The target is a bacterial DUF4926 domain-containing protein, possibly a single domain of a larger chain.

Target sequence: MMCELDRVVLVRDLPEHGLEAGDVGTVVHVYGEGEGYEVEFVGGEGETVAVITLGPEDIRPMRF

The binder is an antibody Fv, starting from this sequence: VH: QVQLVQSGAEVKKPGASVKVSCKASGYTFSLYATHWVRQAPGQGLEWMGYIDLKRDTLKYNEKFRGKATMTSDTSASTAYMELSSLRSDDTAVYYCARYNIVISAMDYWGQGTTVTVSS VL: DIVMTQSPSTLSASVGDRVTITCKASQDIDDALAWYQQKPGKAPKLLISDADTLQSGVPSRFSGSGSGTEFTLTISSLQPDDFATYFCQQSEGLPFTFGQGTKLEIK

Backbone model:
């Protein structure tokens, strides 16, 4: 189960947002008991690229 | 087809340095971390560290801090590892590998570079 | 460091046998475990990620299971091509660590 401020990895491409599998985001909100997540993705200068609602099947906890 | 091609075998004397190259093809090099793993003769695998330019991360196994220096050249799609102050116990095969953060594993490996250090 | 301990160190088996290799972690690594196959003079090849996810192009006779501290690699019907050394590797924490390897010998 992922929590707010957890780093997560996208497991599929999101071409409509210019994001790819392997992109790292931060959970900014958890919906329900993990039925959905609000995830912020940032660019190379730290600017927000997207904040996207994703399901648990779309992301995984980041590991090294 | 993903491929990592490493530079050829090296024979060195103690005290010398060696720089191993790892040229990537068939994928966008800048999106993946490159890991280095060594294997001494007849021994198991030992993780040395990684460089990940996309996530601005460079990590060494503390055992190899000061011995190994990992760099990369995105324009050449090539990772490098330099070993300094070589000793006989640095004799090993050195592998580069592409790390896939989605599956948390090294999914493609170079063919290995044998470094032999002898007096 | 997370210590990965494989057993057995050497396994002799015949073609057609079902073989099982065990990997034990010194602490909970959830499912952050990969299995690699290495043949003499060759680089390791990834077989399984996330403890049980078979990689593309790997024969279905290979399977992995486990979570937490105890993991297994199973070959359901050993083939001559499976003659190799097998390594587990944890990715839960740095430094990444490998088991010491299991050499699978025919006969």

The site combines strand residues V9, L10, G22, D23, V24, R60 and P61 with loop residues V11, E20, A21, M62, R63 and F64. It offers acidic, basic and hydrophobic side chains.

Binder residues carry H: for the heavy chain or L: for the light chain, and target residues have no prefix. Numbering runs sequentially along each chain. All structures and binding effects described here are computed predictions, not experimental measurements. Each round makes a change to the template, meaning the best design so far.

## Round 1: L:F96Y

L:F96Y, in CDR-L3, is predicted to be damaging, and the starting design remains the template. The phenylalanine rests against target F64. Tyrosine adds only a hydroxyl, which may be unwelcome in a nonpolar contact, but its placement is too uncertain to confirm that explanation.

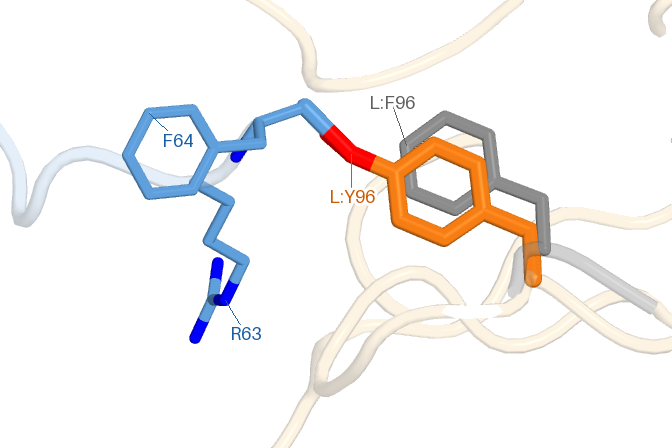
L:F96Y is shown with the old side chain in gray, the new one in orange, and target R63 and F64 in blue. These views use one predicted model apiece and draw its polar contacts as dashes; the text goes by what most predictions agree on, which may be fewer bonds.

## Round 2: H:V102I

In CDR-H3, H:V102I leaves predicted binding about the same and is not kept. Valine touches V11 and A21, and its backbone hydrogen bonds to R60. Isoleucine preserves all of this and reaches G22, while H:K54 gains a salt bridge to E20. Extra contacts do not necessarily make a better design.

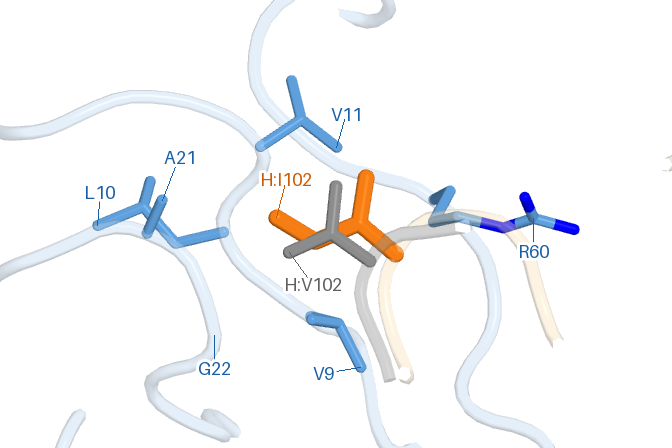
H:V102I appears with target V9, L10, V11, A21, G22 and R60.

## Round 3: H:V102F

The bulkier H:V102F is predicted to be tolerated, with no clear gain, so the template stands. Phenylalanine retains the valine's contacts and adds G22. Elsewhere, H:K54 picks up E20 and G22, while L:D50 loses its salt bridge to R63. The position seems to have spare room without much reward for filling it.

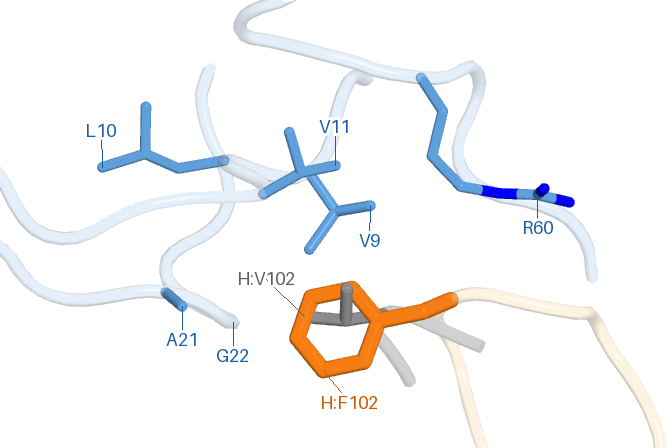
H:V102F is drawn beside target V9, L10, V11, A21, G22 and R60.

## Round 4: H:I103P

Predicted binding is far weaker with H:I103P, and the change is dropped. This CDR-H3 isoleucine only grazes R60, and the proline cannot be placed reliably. Losing so slight a contact hardly explains the result. Proline restricts the backbone and removes an amide hydrogen, so a disturbed loop is a plausible cause.

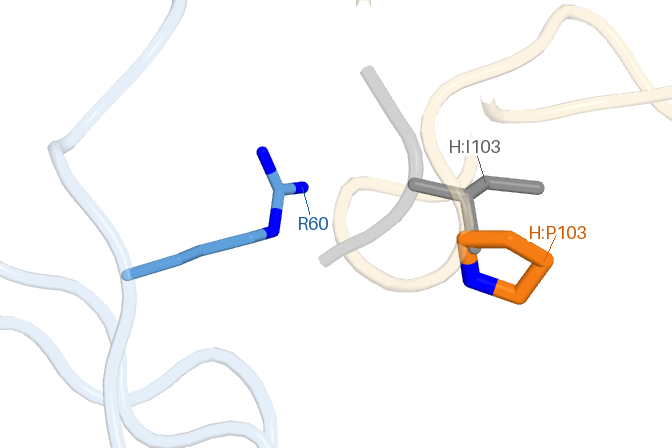
H:I103P is shown with target R60.

## Round 5: H:S104D

H:S104D, also in CDR-H3, is predicted to be advantageous and enters the template. Serine makes only glancing contact with R60 and R63, whereas aspartate forms salt bridges to both. A negative charge between these arginines apparently outweighs the accompanying loss of the bridge from L:D50 to R63.

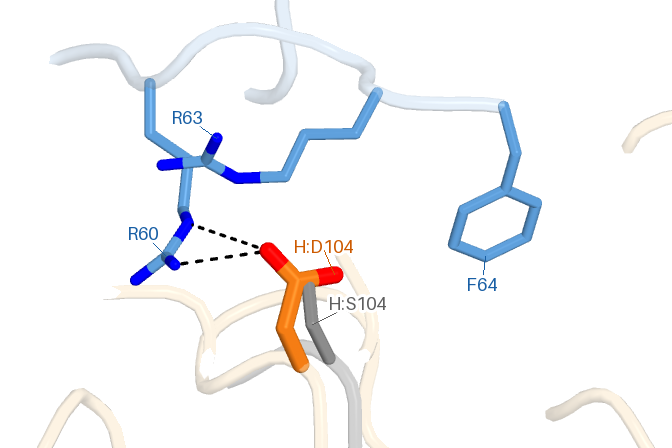
H:S104D appears alongside target R60, R63 and F64.

## Round 6: H:L31K

With H:L31K in CDR-H1, predicted binding is stronger, and the change is carried forward. Leucine scarcely reaches E20. Lysine lies against it and forms a salt bridge, probably because its long, flexible side chain can deliver a positive charge to the carboxylate.

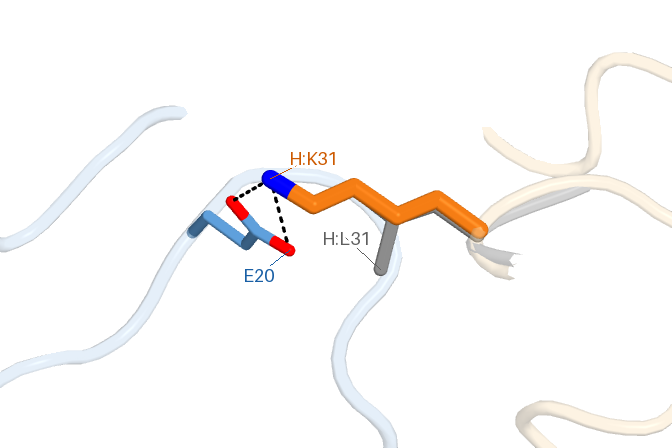
H:L31K is drawn with target E20.

## Round 7: H:Y50N

H:Y50N, in CDR-H2, weakens predicted binding and is set aside. The tyrosine packs against F64, but the smaller, polar asparagine holds no consistent contact with the target. H:K54 also loses the salt bridge to E20 that it makes in this template. A new contact between H:I101 and G22 apparently does not repay these losses.

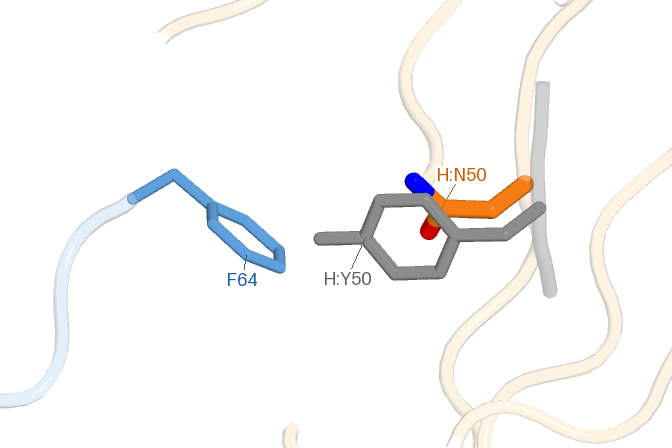
H:Y50N is shown near target F64.

## Round 8: H:K31Y

H:K31Y is predicted to be damaging, so lysine stays. Tyrosine still lies against E20 but cannot form the salt bridge, and the design falls behind even though H:R55 gains contact with M62. Both leucine and tyrosine trail lysine here, which suggests that charge matters more than packing alone.

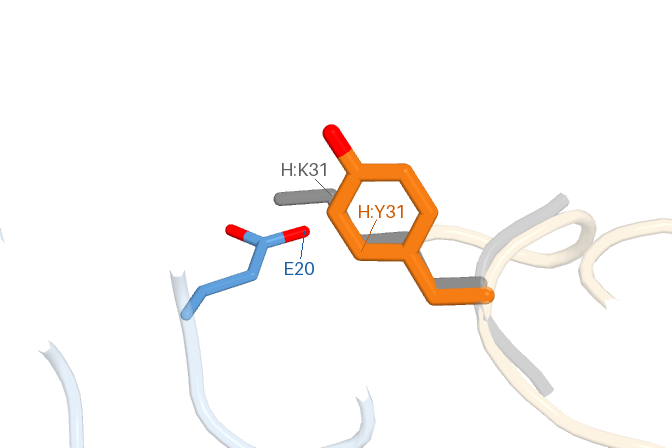
H:K31Y appears with target E20.

## Round 9: L:F96L

Predicted binding is stronger with L:F96L, which joins the template. Leucine touches F64 as phenylalanine does, and H:H35 in CDR-H1 now meets F64 too. The smaller side chain may let the target ring settle better between the two chains. That reading also fits the poor showing of the larger tyrosine in round 1.

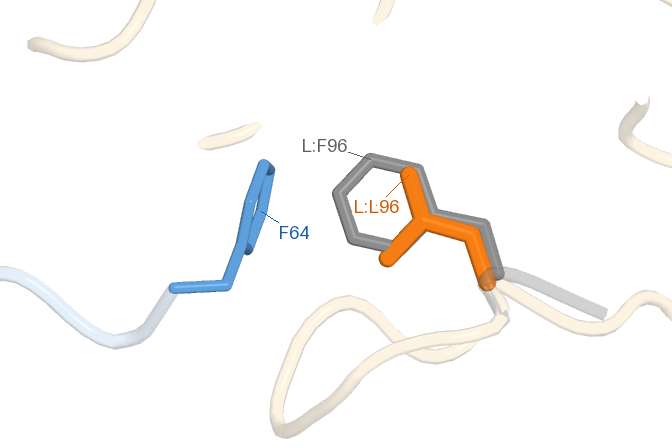
L:F96L is drawn beside target F64.

## Round 10: H:Y99H

The CDR-H3 change H:Y99H is predicted to be damaging and is not adopted. Both rings contact F64, and H:I101 gains G22, so the contacts alone do not explain the decline. Histidine is smaller and more polar, and may offer F64 a poorer surface.

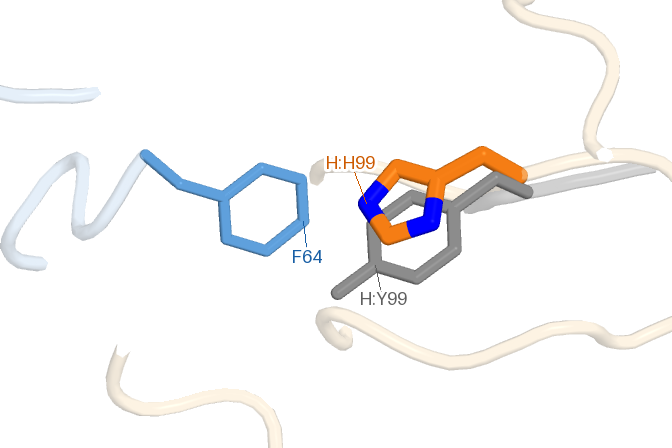
H:Y99H is shown with target F64.

## Round 11: L:L96I

L:L96I makes little difference to predicted binding, and the template keeps leucine. Either isomer packs against F64. Among the residues tried here, moderate size and aliphatic character seem to count for more than where the side chain branches.

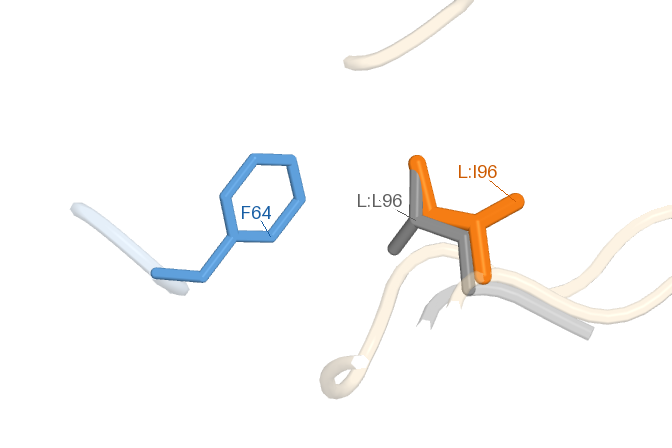
L:L96I appears next to target F64.

## Round 12: H:I103P

Made on the current template, H:I103P is predicted to be severely damaging and is discarded. Isoleucine's faint contact with R60 gives way to a proline with no stable target contact.

The neighbours are more informative. The backbone hydrogen bond to R60 moves from H:V102 to H:I101, which also trades M62 for G22. Meanwhile, L:D50 gains a salt bridge to R63 and L:D30 loses its own. These shifts suggest that proline reshapes CDR-H3, showing how a residue with little direct contact can still matter.

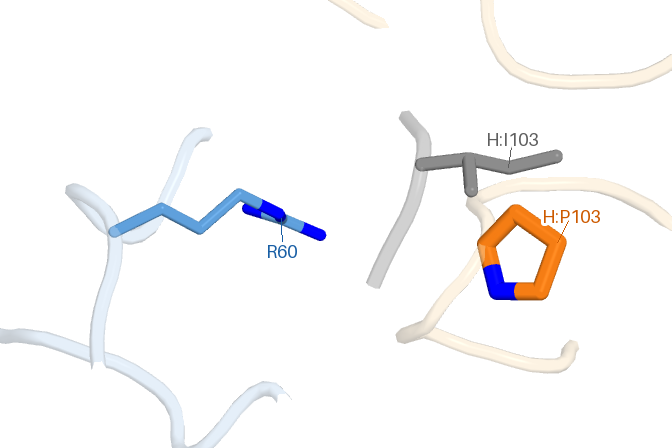
H:I103P is drawn with target R60.

## Round 13: H:V102F

On the current template, H:V102F is again predicted to be tolerated without benefit, so valine remains. The ring adds G22 to the existing contacts with V11, A21 and R60. H:K54 also reaches G22, while H:I101 gains a backbone hydrogen bond to R60 and loses M62. Similar outcomes in two backgrounds support the idea that this position accepts hydrophobic side chains of several sizes.

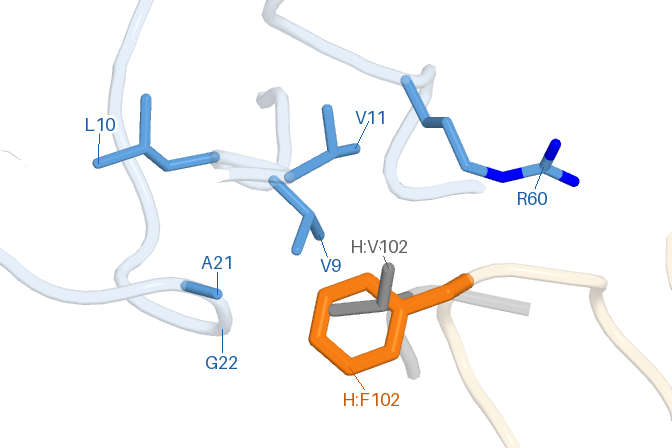
H:V102F is shown among target V9, L10, V11, A21, G22 and R60.

## Round 14: L:L94F

L:L94F, in CDR-L3, gives weaker predicted binding and is left out. Leucine sits against F64, whereas phenylalanine finds no lasting contact with the target. The rigid ring may not fit the space that leucine uses, leaving its extra hydrophobic surface wasted.

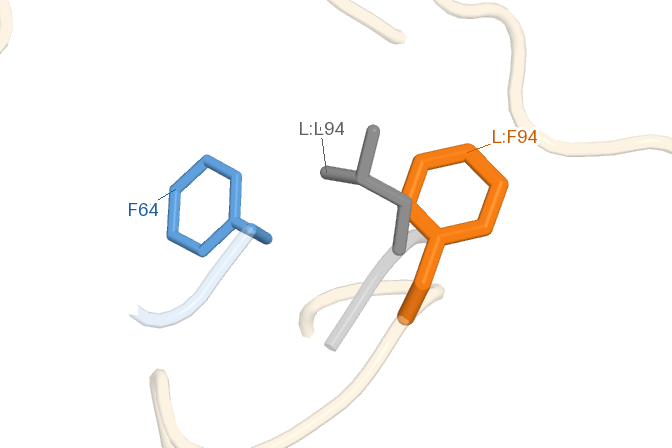
L:L94F appears with target F64.

## Round 15: H:D104W

H:D104W is predicted to be damaging, and aspartate is retained. Tryptophan spreads across R60, P61 and R63 and hydrogen bonds to the P61 backbone, but gives up the salt bridges to the arginines. H:V102 also loses contact with A21, and L:A32 with R63. Together with the serine comparison, this suggests that negative charge is the valuable feature, although tryptophan's bulk may also displace its neighbours.

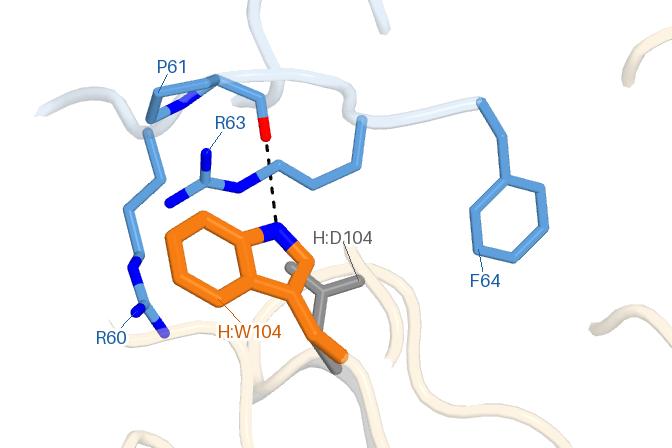
H:D104W is drawn with target R60, P61, R63 and F64.

## The final design and the target's preferences

The best design is the template from round 9, carrying H:S104D + H:L31K + L:F96L. Its predicted binding is far stronger than that of the start, and its interface is modelled with confidence.

Final sequence: VH: QVQLVQSGAEVKKPGASVKVSCKASGYTFSKYATHWVRQAPGQGLEWMGYIDLKRDTLKYNEKFRGKATMTSDTSASTAYMELSSLRSDDTAVYYCARYNIVIDAMDYWGQGTTVTVSS VL: DIVMTQSPSTLSASVGDRVTITCKASQDIDDALAWYQQKPGKAPKLLISDADTLQSGVPSRFSGSGSGTEFTLTISSLQPDDFATYFCQQSEGLPLTFGQGTKLEIK

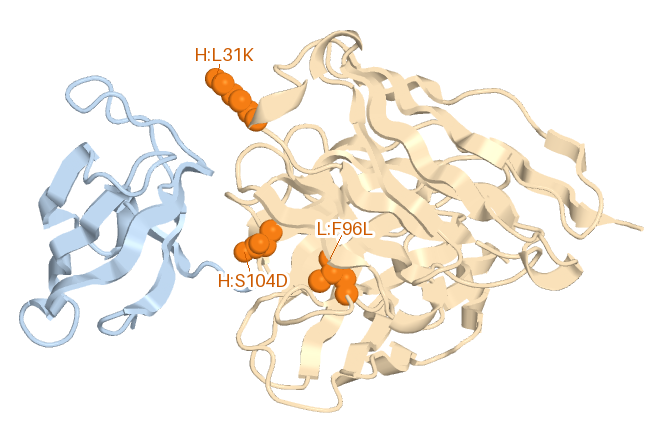
The whole final complex shows the target in pale blue, the binder in pale orange, and side chains that differ from the start as orange spheres.

The predictions favor complementary charge at both charged patches. For R60 and R63, that means acidic side chains: H:D104 bridges both, L:D50 pairs with R60, and L:D30, L:D31 and L:E92 pair with R63. The acidic patch calls for positive charge, with H:K31 meeting E20 and H:K54 meeting E20 and D23. Of these binder positions, only H:31 and H:104 are tested directly.

Around F64, the predictions favor a fitted hydrophobic enclosure: tyrosines at H:50 and H:99, leucine at L:94, and leucine or isoleucine at L:96, with H:H35 alongside. In CDR-H3, H:I101 covers V9 and M62, while valine, isoleucine and phenylalanine serve about equally at H:102 against V11 and A21.

The modelled outcomes argue against trading salt bridges for aromatic bulk, placing rings at L:94 or L:96, and replacing the tyrosines beside F64 with smaller polar residues. Above all, they disfavor proline at H:103, where the shape of the loop appears to matter more than direct contact.